The starting design is an antibody Fv, a heavy chain (H:) paired with a light chain (L:), and it sits on a helical face of a DUF357 domain-containing protein. Everything here, structures and binding outcomes alike, is computed; no experiment stands behind any of it.

Target, the DUF357 domain-containing protein: MIRRREENRSKPAKTMNPDGGLEGDLRAETLKWQKRAEDLFSSASGDEHFLENISAYLSDSNYFLEKGDLIRAFEAVVWAWAWMEIGLEIKCLKKKG

Starting design, heavy then light chain: VH: QVQLLQSGAELVRPGASVTLSCKASGYTSPFSVMHWVKQTPVRGLDWIGAFLPYKGKAASNQKVKGRAILTADKSSSTAYMELRSLTSEDSAVYYCTRRFRGLSMEVWGTGTTVTVSS VL: DVLMTQTPLSLPVSLGGQASISCRSSQSLVLNNGNSYLEWYLQKPGQSPKLLIYKISNRASGVPDRFSGSGSGTDFTLKISRVETEDLGVYYCFQGLHKPRTFGGGTKLEIK

The predicted pose of the binder on its target:
């Protein structure tokens, strides 16, 4: 994520999320990717081991977000997304209709 | 800190049904898969099935097909297993279990003893 | 169903000794995608089962390094060095790849 600063080159630009700062950005990204991953997951079918693993990562992401562990919450949803993208690429998963 | 709290012991007659519950405390997720496992002294551990929230359906062992109904209530974080048409072979301890942190961690309930007695 | 055959059924050991438990599956538990689905559980007296090893050789959280798993394909081994009283109980192997998921028959580790 690219940020602009008038006076500090080492810090990211301000974000539009209401919490502000890095934590606010991380929370906003986590929520965004959770929704994207959940939407893609709802349209996916195929190999049951892929599906169960993806659902476990989505569950992990929700768990860590609820506990305020934003780093692990974001990490888990990225894993869920990666398993879906790989599953689709190698044809272990497919999109419905 | 996550615990699976199972319902209390059941004494039932052959032919009856029983519903066992498993409540997850301290954690809620609409995506968690809950597995059920049966234990007897003779056969040891037998996987019964799981409720798959992303399908809204259960996957169950053929041995209990049609008799075991697995469901979940997301709002109460409680999973249920109903066993129908009970026989003495259903006398067992029944556990619920789920995985966390990918595959590296697993939590088990305390078990519910079902005794089917004629 | 995939048959999981454990040997021995009962394993007496001395405290501080070493134990080795074998599990053989009737089908391969390693897929071409690199995933492995062999696990080991311990059930201590009066307790629920607990995960010891996942993916053949990975120790679950909090499991001491005197527990080690090995094997491939259809032949798997759990080794316990320097057995302690807290290690006593029944050990089960488990496969999660093939439907239905199945456990081995168990191996009781007990003091000789």
């Amino acid at each position: 994520m690219i940020r602009r600063r008038e006076e500090n080159r080492s810090k990211p630009a301000k974000t539009m999320n209401p919490d502000g700062g890095l934590e606010g950005d991380l929370r906003a990204e986590t929520l965004k990717w959770q929704k994207r991953a959940e939407d893609l997951f709802s349209s996916a079918s195929g190999d049951e081991h892929f599906l169960e693993n993806i659902s476990a990562y989505l569950s992990d992401s929700n768990y860590f977000l609820e506990k305020g562990d934003l780093i692990r919450a974001f990490e888990a949803v990225v894993w869920a997304w990666a398993w879906m993208e790989i599953g689709l690429e190698i044809k272990c998963l497919k999109k419905k209709g | 800190q996550v615990q699976l709290l199972q319902s209390g012991a059941e004494l039932v007659r052959p032919g009856a049904s029983v519903t066992l519950s498993c409540k997850a405390s301290g954690y809620t997720s609409p995506f968690s898969v809950m597995h059920w496992v049966k234990q007897t002294p003779v056969r040891g551990l037998d996987w019964i099935g799981a409720f798959l929230p992303y399908k809204g359906k259960a996957a169950s062992n053929q041995k209990v097909k049609g008799r075991a109904i697995l469901t979940a209530d997301k709002s109460s974080s409680t999973a249920y297993m109903e066993l129908r048409s009970l026989t003495s072979e259903d006398s067992a301890v029944y556990y619920c279990t789920r995985r966390f942190r990918g595959l590296s961690m697993e939590v088990w309930g305390t078990g519910t003893t079902v005794t089917v007695s004629s | 169903d995939v048959l999981m055959t454990q040997t021995p059924l009962s394993l007496p050991v001395s405290l501080g000794g070493q134990a080795s438990i074998s599990c053989r599956s009737s089908q391969s538990l390693v897929l071409n995608n690199g995933n492995s689905y062999l696990e080991w559980y311990l059930q201590k007296p009066g307790q629920s089962p607990k995960l010891l090893i996942y993916k053949i050789s990975n120790r679950a959280s909090g499991v001491p390094d005197r527990f080690s798993g090995s094997g491939s394909g259809t032949d798997f081994t759990l080794k316990i060095s320097r057995v302690e009283t807290e290690d006593l109980g029944v050990y089960y192997c488990f496969q999660g790849l093939h439907k239905p998921r199945t456990f081995g028959g168990g191996t009781k580790l007990e003091i000789k």

Numbers count straight along each chain as shown, not by an antibody numbering scheme. A residue with no prefix belongs to the target.

In the model, the first heavy-chain loop does much of the work. H:Y27 and H:S29 hydrogen-bond to S59, H:F31 packs against E38, F41 and L58, and H:V33 and H:H35 meet E52. H:Y54, in the second loop, covers F41, L51 and S55. In the third, the backbones of H:R101 and H:G102 bond to D60. The light chain adds L:Y37 against H49, and salt bridges from L:K99 to E48 and from L:R101 to E52. The site is rich in acids: E38, D47, E48, E52, D60 and E66.

## Variant 1: H:R101→K/L:L31→H

What if one basic residue replaces another in the third heavy loop, while a light-chain leucine becomes histidine? H:R101 offers D60 only a backbone hydrogen bond, and L:L31 has no steady contact.

The pair is a better predicted binder, and both edits carry forward. H:K101 keeps the backbone bond and adds a hydrogen bond to N53, with packing on N53, A56 and Y57. L:H31 hydrogen-bonds to D47 and packs on H49. These added polar contacts probably help, though the two edits can't be separated.

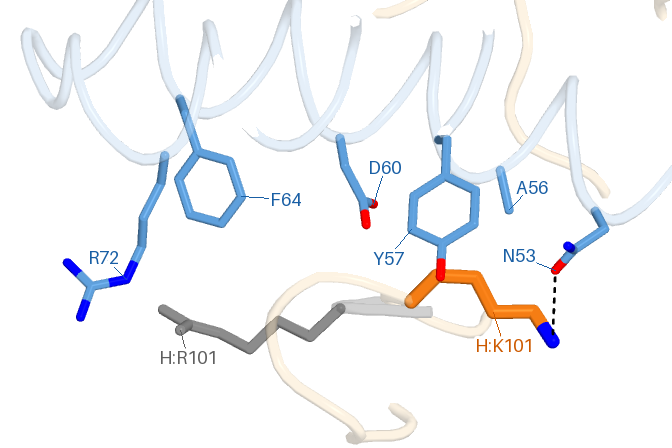
H:R101→K near target residues N53, A56, Y57 and D60, with the old side chain gray, the new one orange and the target's residues blue. Only one of the repeated predictions is pictured each time, with dashes for its possible hydrogen bonds; the text follows the consensus of the predictions, so the two can differ.

## Variant 2: H:K101→F/L:Y37→F

Does an aromatic ring suit H:101 better? H:K101 bonds to N53 and D60 and packs on N53, A56 and Y57. In the first light loop, L:Y37 packs on H49, and its edit removes only a hydroxyl.

This variant is a poorer predicted binder, so the best design so far stands. H:F101 keeps Y57 and the backbone bond to D60 but loses N53, while L:F37 still packs on H49. A likely factor is that phenylalanine's side chain cannot hydrogen-bond to N53.

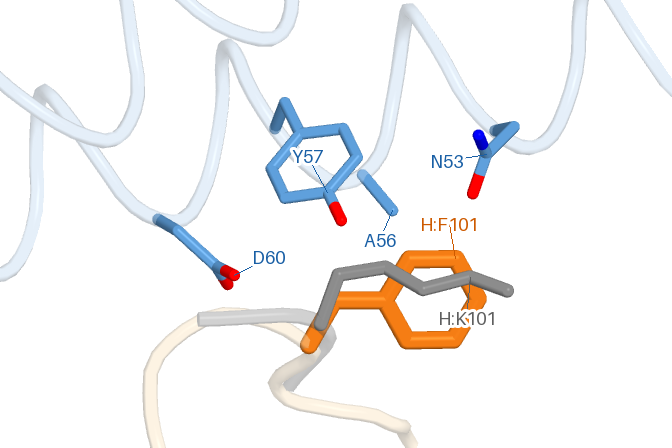
H:K101→F near target residues N53, A56, Y57 and D60.

## Variant 3: H:V33→T/H:R99→E

What follows when a buried-type side chain turns polar and a basic one turns acidic? H:V33 packs on E52 from the first loop; H:R99, in the third, only grazes A56 and D60.

Predicted affinity is far lower, and neither edit is kept. The model no longer settles on a reliable way for the antibody to dock, so no new contacts can be read. Placing a negative charge near D60 is a plausible cause, but the edits came together.

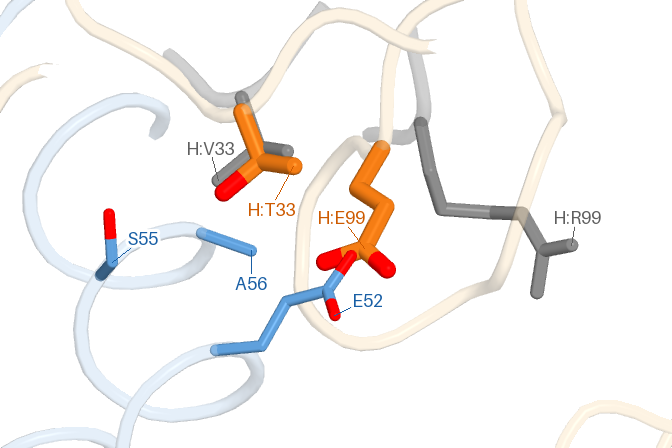
H:V33→T/H:R99→E laid onto the earlier design's pose, near target residues E52, S55 and A56.

## Variant 4: H:F31→D/H:Y54→F

Can the first loop trade its aromatic ring for an acid while H:Y54 loses its hydroxyl? H:F31 packs on E38, F41, L58 and S59, with a backbone bond to S55. H:Y54 packs on F41, L51, E52 and S55.

The model finds this variant less likely to bind, and the best design so far is unchanged. H:D31 now sits near E38, like charge facing like, which probably hurts. H:F54 packs on E38, F41 and S55. The whole pose also shifts, and H:R98 loses its salt bridge with D60.

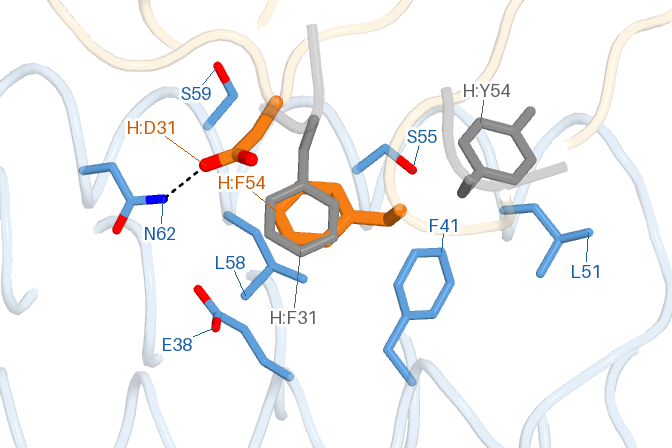
H:F31→D/H:Y54→F near target residues E38, F41, L51, S55 and L58.

## Variant 5: H:K55→N/L:L97→S

How much does a salt bridge to E48 matter? H:K55, in the second heavy loop, makes one. L:L97, in the third light loop, packs on H49. Both give way to smaller polar residues.

The pair is predicted to be helpful, and both edits join the best design so far. Yet neither new residue has a steady contact. Elsewhere, L:N33 gains a hydrogen bond to D47 and the backbone of H:Q1 bonds to Y63. The contacts lost and gained don't clearly explain the improvement.

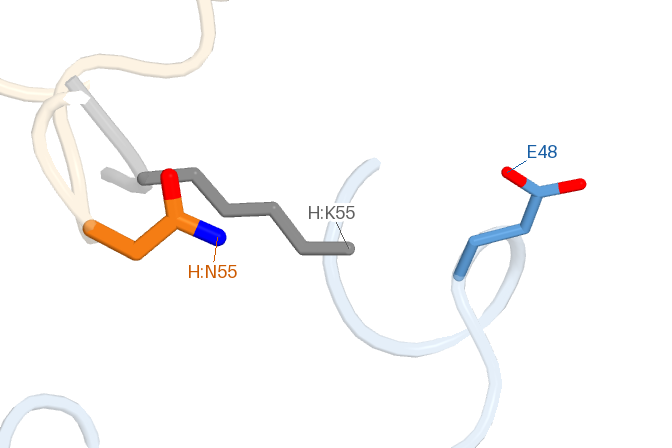
H:K55→N near target residue E48.

## Variant 6: H:F31→W/H:K101→N

Would a larger ring at H:31 find more to hold? H:F31 packs on E38, F41, S55 and L58 and keeps its backbone bond to S55. H:K101 now has only its backbone bond to D60.

The result is roughly level with the best design so far, which stays as it was. H:W31 adds a hydrogen bond to E38 and still packs on F41 and L58. H:N101 reaches N53 and A56 but gives up the bond to D60. Gains and losses may simply offset.

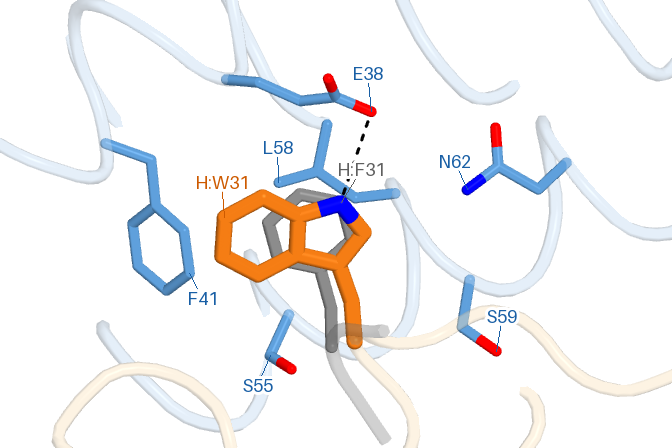
H:F31→W near target residues E38, F41, S55, L58 and S59.

## Variant 7: H:F31→Y/H:F100→Y

What does a hydroxyl do on each of two phenylalanines? H:F31 has the contacts just described, and H:F100, in the third heavy loop, packs on D60.

Both edits together are predicted to be harmless, with no real change, and they are not carried forward. H:Y31 packs on the same four residues but loses the backbone bond to S55, and H:Y100 only grazes A56 and D60. Keeping an aromatic ring at H:31 probably preserves most of what matters there.

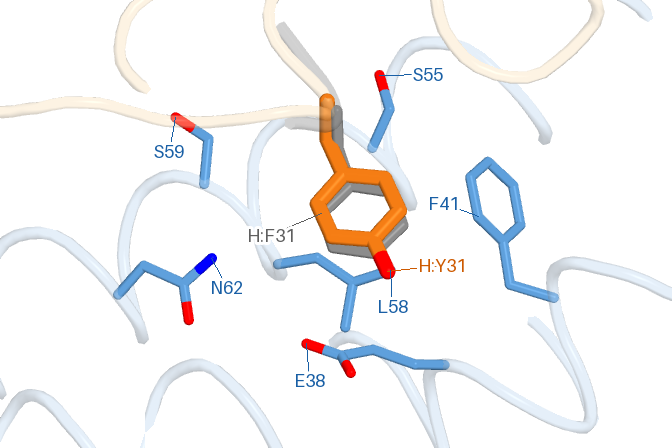
H:F31→Y near target residues E38, F41, S55, L58 and S59.

## Variant 8: H:S29→F/H:F100→L

Can the first loop take a bulky ring at H:29 while H:100 gives one up? H:S29 hydrogen-bonds to S59, and H:F100 packs on D60.

The complex is predicted to be strongly destabilized, and the best design so far holds. Neither new side chain has a steady contact, and nearby H:F31 loses F41. Phenylalanine cannot replace serine's hydrogen bond, which may be part of the cost; the share owed to H:F100→L is unknown.

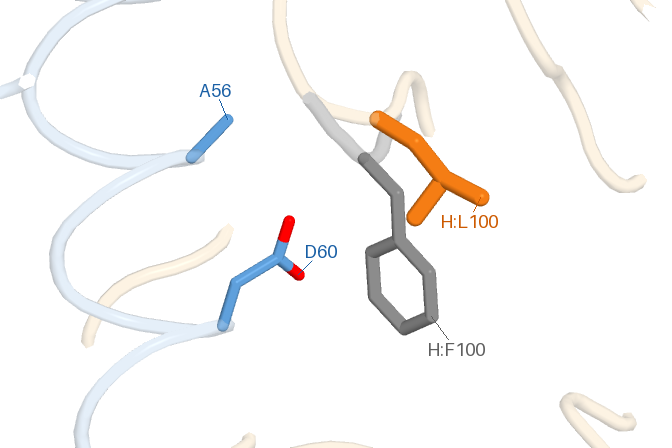
H:F100→L near target residues A56 and D60.

## Variant 9: H:L103→A/L:N33→D

Does it matter whether L:33 is neutral or charged? L:N33, in the first light loop, packs on D47 and hydrogen-bonds to it. H:L103, late in the third heavy loop, lightly brushes N53 and is cut down to alanine.

This is a far poorer predicted binder, and neither edit is kept. L:D33 leaves D47 and packs on F50, while H:A103 touches nothing steadily. An acid beside D47 would be repelled, a likely contributor.

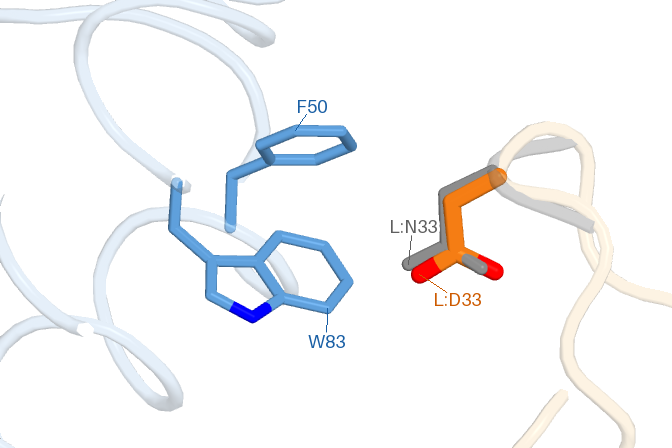
L:N33→D near target residues F50 and W83, with the old binder laid onto the new pose.

## Variant 10: H:G102→L/L:N33→Y

What if both positions get much larger side chains? H:G102 lightly meets N53, A56 and Y57, and L:N33 still holds D47.

Predicted affinity stays about where it was, so the best design so far remains. H:L102 packs widely, on Y57, D60, F64, R72, E75 and A76, and its backbone bonds to D60. L:Y33 moves to C92, the bond to D47 goes, and L:H31 loses H49. The new packing may be paid for by those losses.

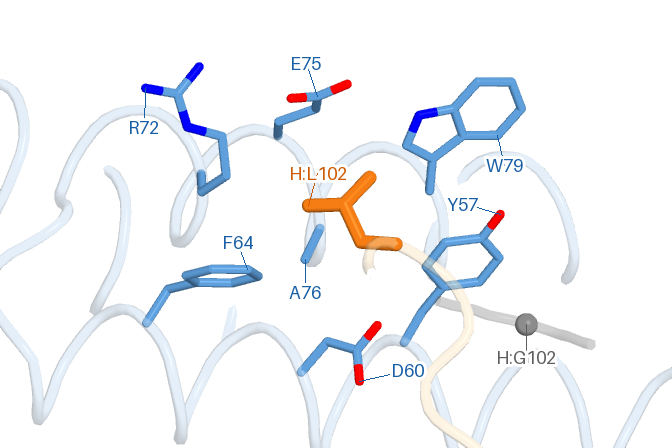
H:G102→L near target residues Y57, D60, F64, R72, E75 and A76, with the old binder laid onto the new pose.

## Variant 11: H:K101→R/L:H31→L

What happens if the starting residues return at these two positions, now among the later edits? H:K101 has its backbone bond to D60, and L:H31 packs on H49.

The variant is much less likely to bind, by the model, and the lysine and histidine stay. H:R101 packs on Y57 and forms a salt bridge with D60, but L:L31 touches nothing steadily. H:F31 loses L58, and H:V2 loses Y63. The extra salt bridge evidently doesn't make up the difference, and the contacts don't say which edit costs more.

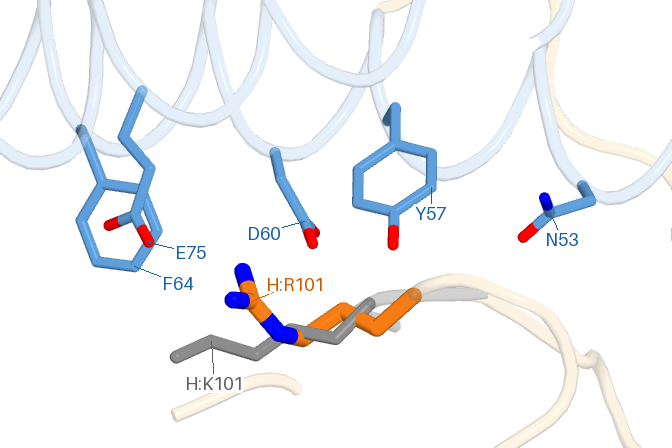
H:K101→R near target residues N53, Y57, D60, F64 and E75.

## Variant 12: H:Y27→M/L:K99→S

Can a flexible, greasy side chain stand in for a ring at H:27, while L:99 gives up its charge? H:Y27 packs on Y63 from the first heavy loop, and L:K99 makes a salt bridge with E48.

Together they are a better predicted binder, and both carry forward. H:M27 still packs on Y63, as a nonpolar side chain can, whereas L:S99 has no steady contact. The contacts show what is preserved and what is lost, but not where the gain comes from.

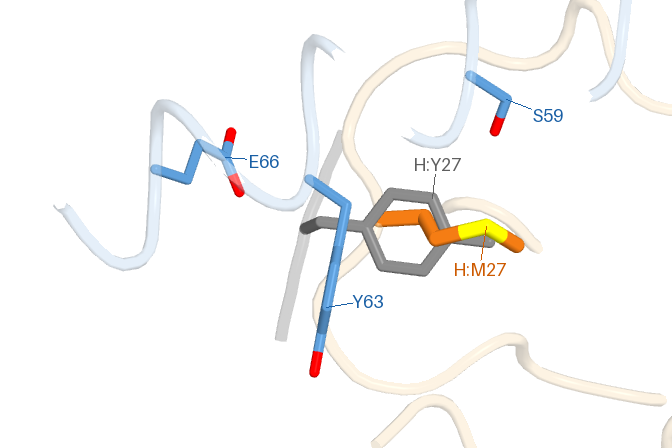
H:Y27→M near target residues S59, Y63 and E66.

## Variant 13: H:V33→T/H:A58→T

How does H:V33→T fare with a different partner? H:V33 packs on E52, and H:A58, in the second loop, has no steady contact.

Predicted affinity is lower, and the best design so far keeps its valine and alanine. The docking survives this time: H:T33 still packs on E52, and H:T58 touches nothing steadily. The contacts don't explain the drop.

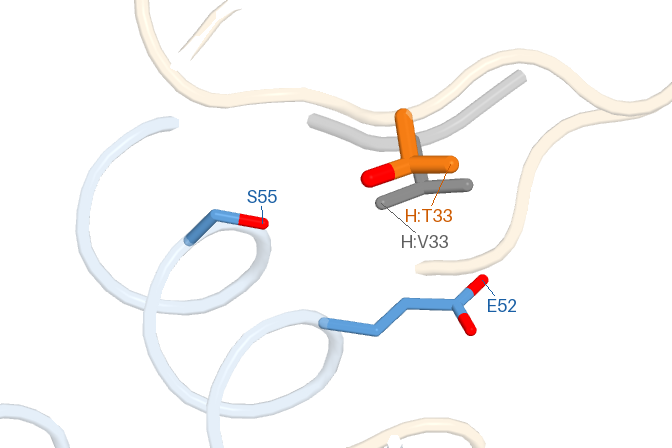
H:V33→T near target residues E52 and S55.

## Variant 14: H:Y54→M/H:R99→E

Can methionine do for H:54 what it does at H:27? H:Y54 packs on F41, L51 and S55. Alongside it, H:R99, which grazes E52 and A56, becomes acidic again.

The pair is predicted to be very harmful, and neither edit is kept. The model gives no dependable docking, so the new contacts are unknown. A glutamate facing E52 is a reasonable suspect, though losing the tyrosine could also contribute.

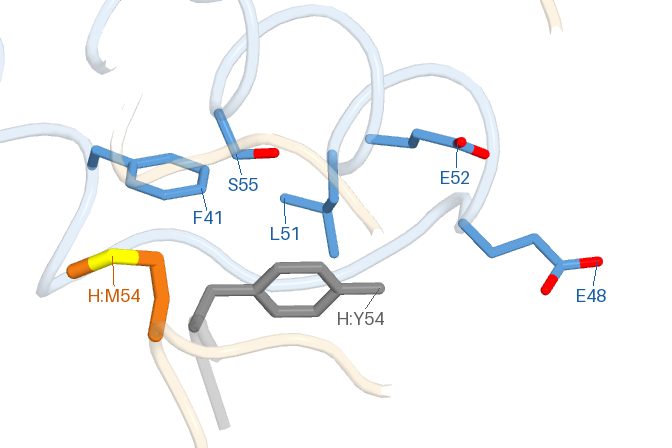
H:Y54→M laid onto the earlier design's pose, near target residues F41, E48, L51, E52 and S55.

## Variant 15: H:V33→T/H:R99→E

Does this earlier pair behave differently now that the surroundings have changed? H:V33 packs on E52, and H:R99 lightly touches E52 and A56.

Again the variant is a far poorer predicted binder, and the docking can't be trusted. With H:V33→T alongside H:A58→T the pose held, so the acid at H:99 is the likelier source of the collapse.

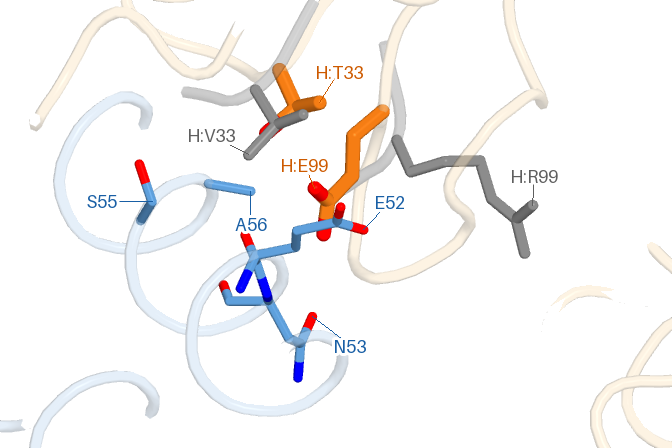
H:R99→E/H:V33→T near target residues E52, N53, S55 and A56.

## The design that comes out ahead

The best design overall is the one reached with H:Y27→M/L:K99→S. It also carries H:K55→N, H:R101→K, L:L31→H and L:L97→S, and it is a much better predicted binder than the start, with a confidently modelled interface.

Final design, heavy then light chain: VH: QVQLLQSGAELVRPGASVTLSCKASGMTSPFSVMHWVKQTPVRGLDWIGAFLPYNGKAASNQKVKGRAILTADKSSSTAYMELRSLTSEDSAVYYCTRRFKGLSMEVWGTGTTVTVSS VL: DVLMTQTPLSLPVSLGGQASISCRSSQSLVHNNGNSYLEWYLQKPGQSPKLLIYKISNRASGVPDRFSGSGSGTDFTLKISRVETEDLGVYYCFQGSHSPRTFGGGTKLEIK

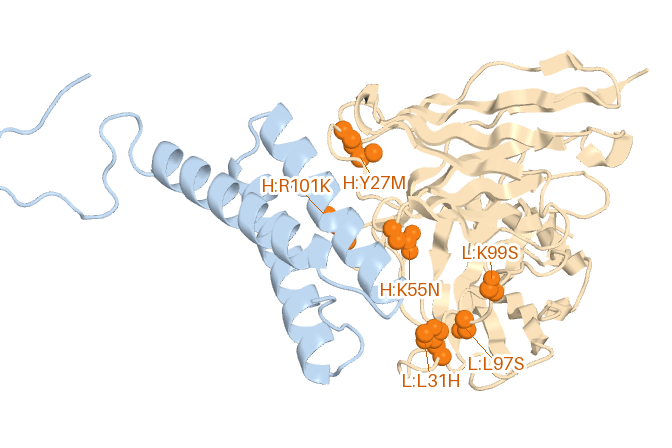
The whole final complex, with the target pale blue, the binder pale orange and the side chains that differ from the start as orange spheres.

## What this target wants from a binder

The predictions favor an aromatic side chain at H:31, over E38, F41 and L58: phenylalanine, tyrosine and tryptophan come out about level, while the variant with aspartate is worse. At H:54, keep tyrosine over F41, L51 and S55; both variants that change it do worse, each with a second edit. H:27 needs something that packs on Y63, and methionine serves. Valine is favored at H:33, and serine at H:29 for its bond to S59.

At H:101, lysine is the favored choice and asparagine looks tolerable, while the variants with phenylalanine or a return to arginine fall behind. Histidine at L:31 travels with that lysine, so credit stays shared. L:33 seems to accept asparagine or tyrosine.

Above all, avoid adding acids to face this acidic site. Glutamate at H:99 is present every time the docking fails, and aspartate at H:31 or L:33 appears in losing pairs. That doesn't mean every positive charge pays: two improving pairs each remove a lysine's salt bridge to E48. More contacts are no guarantee either, as the leucine at H:102 shows.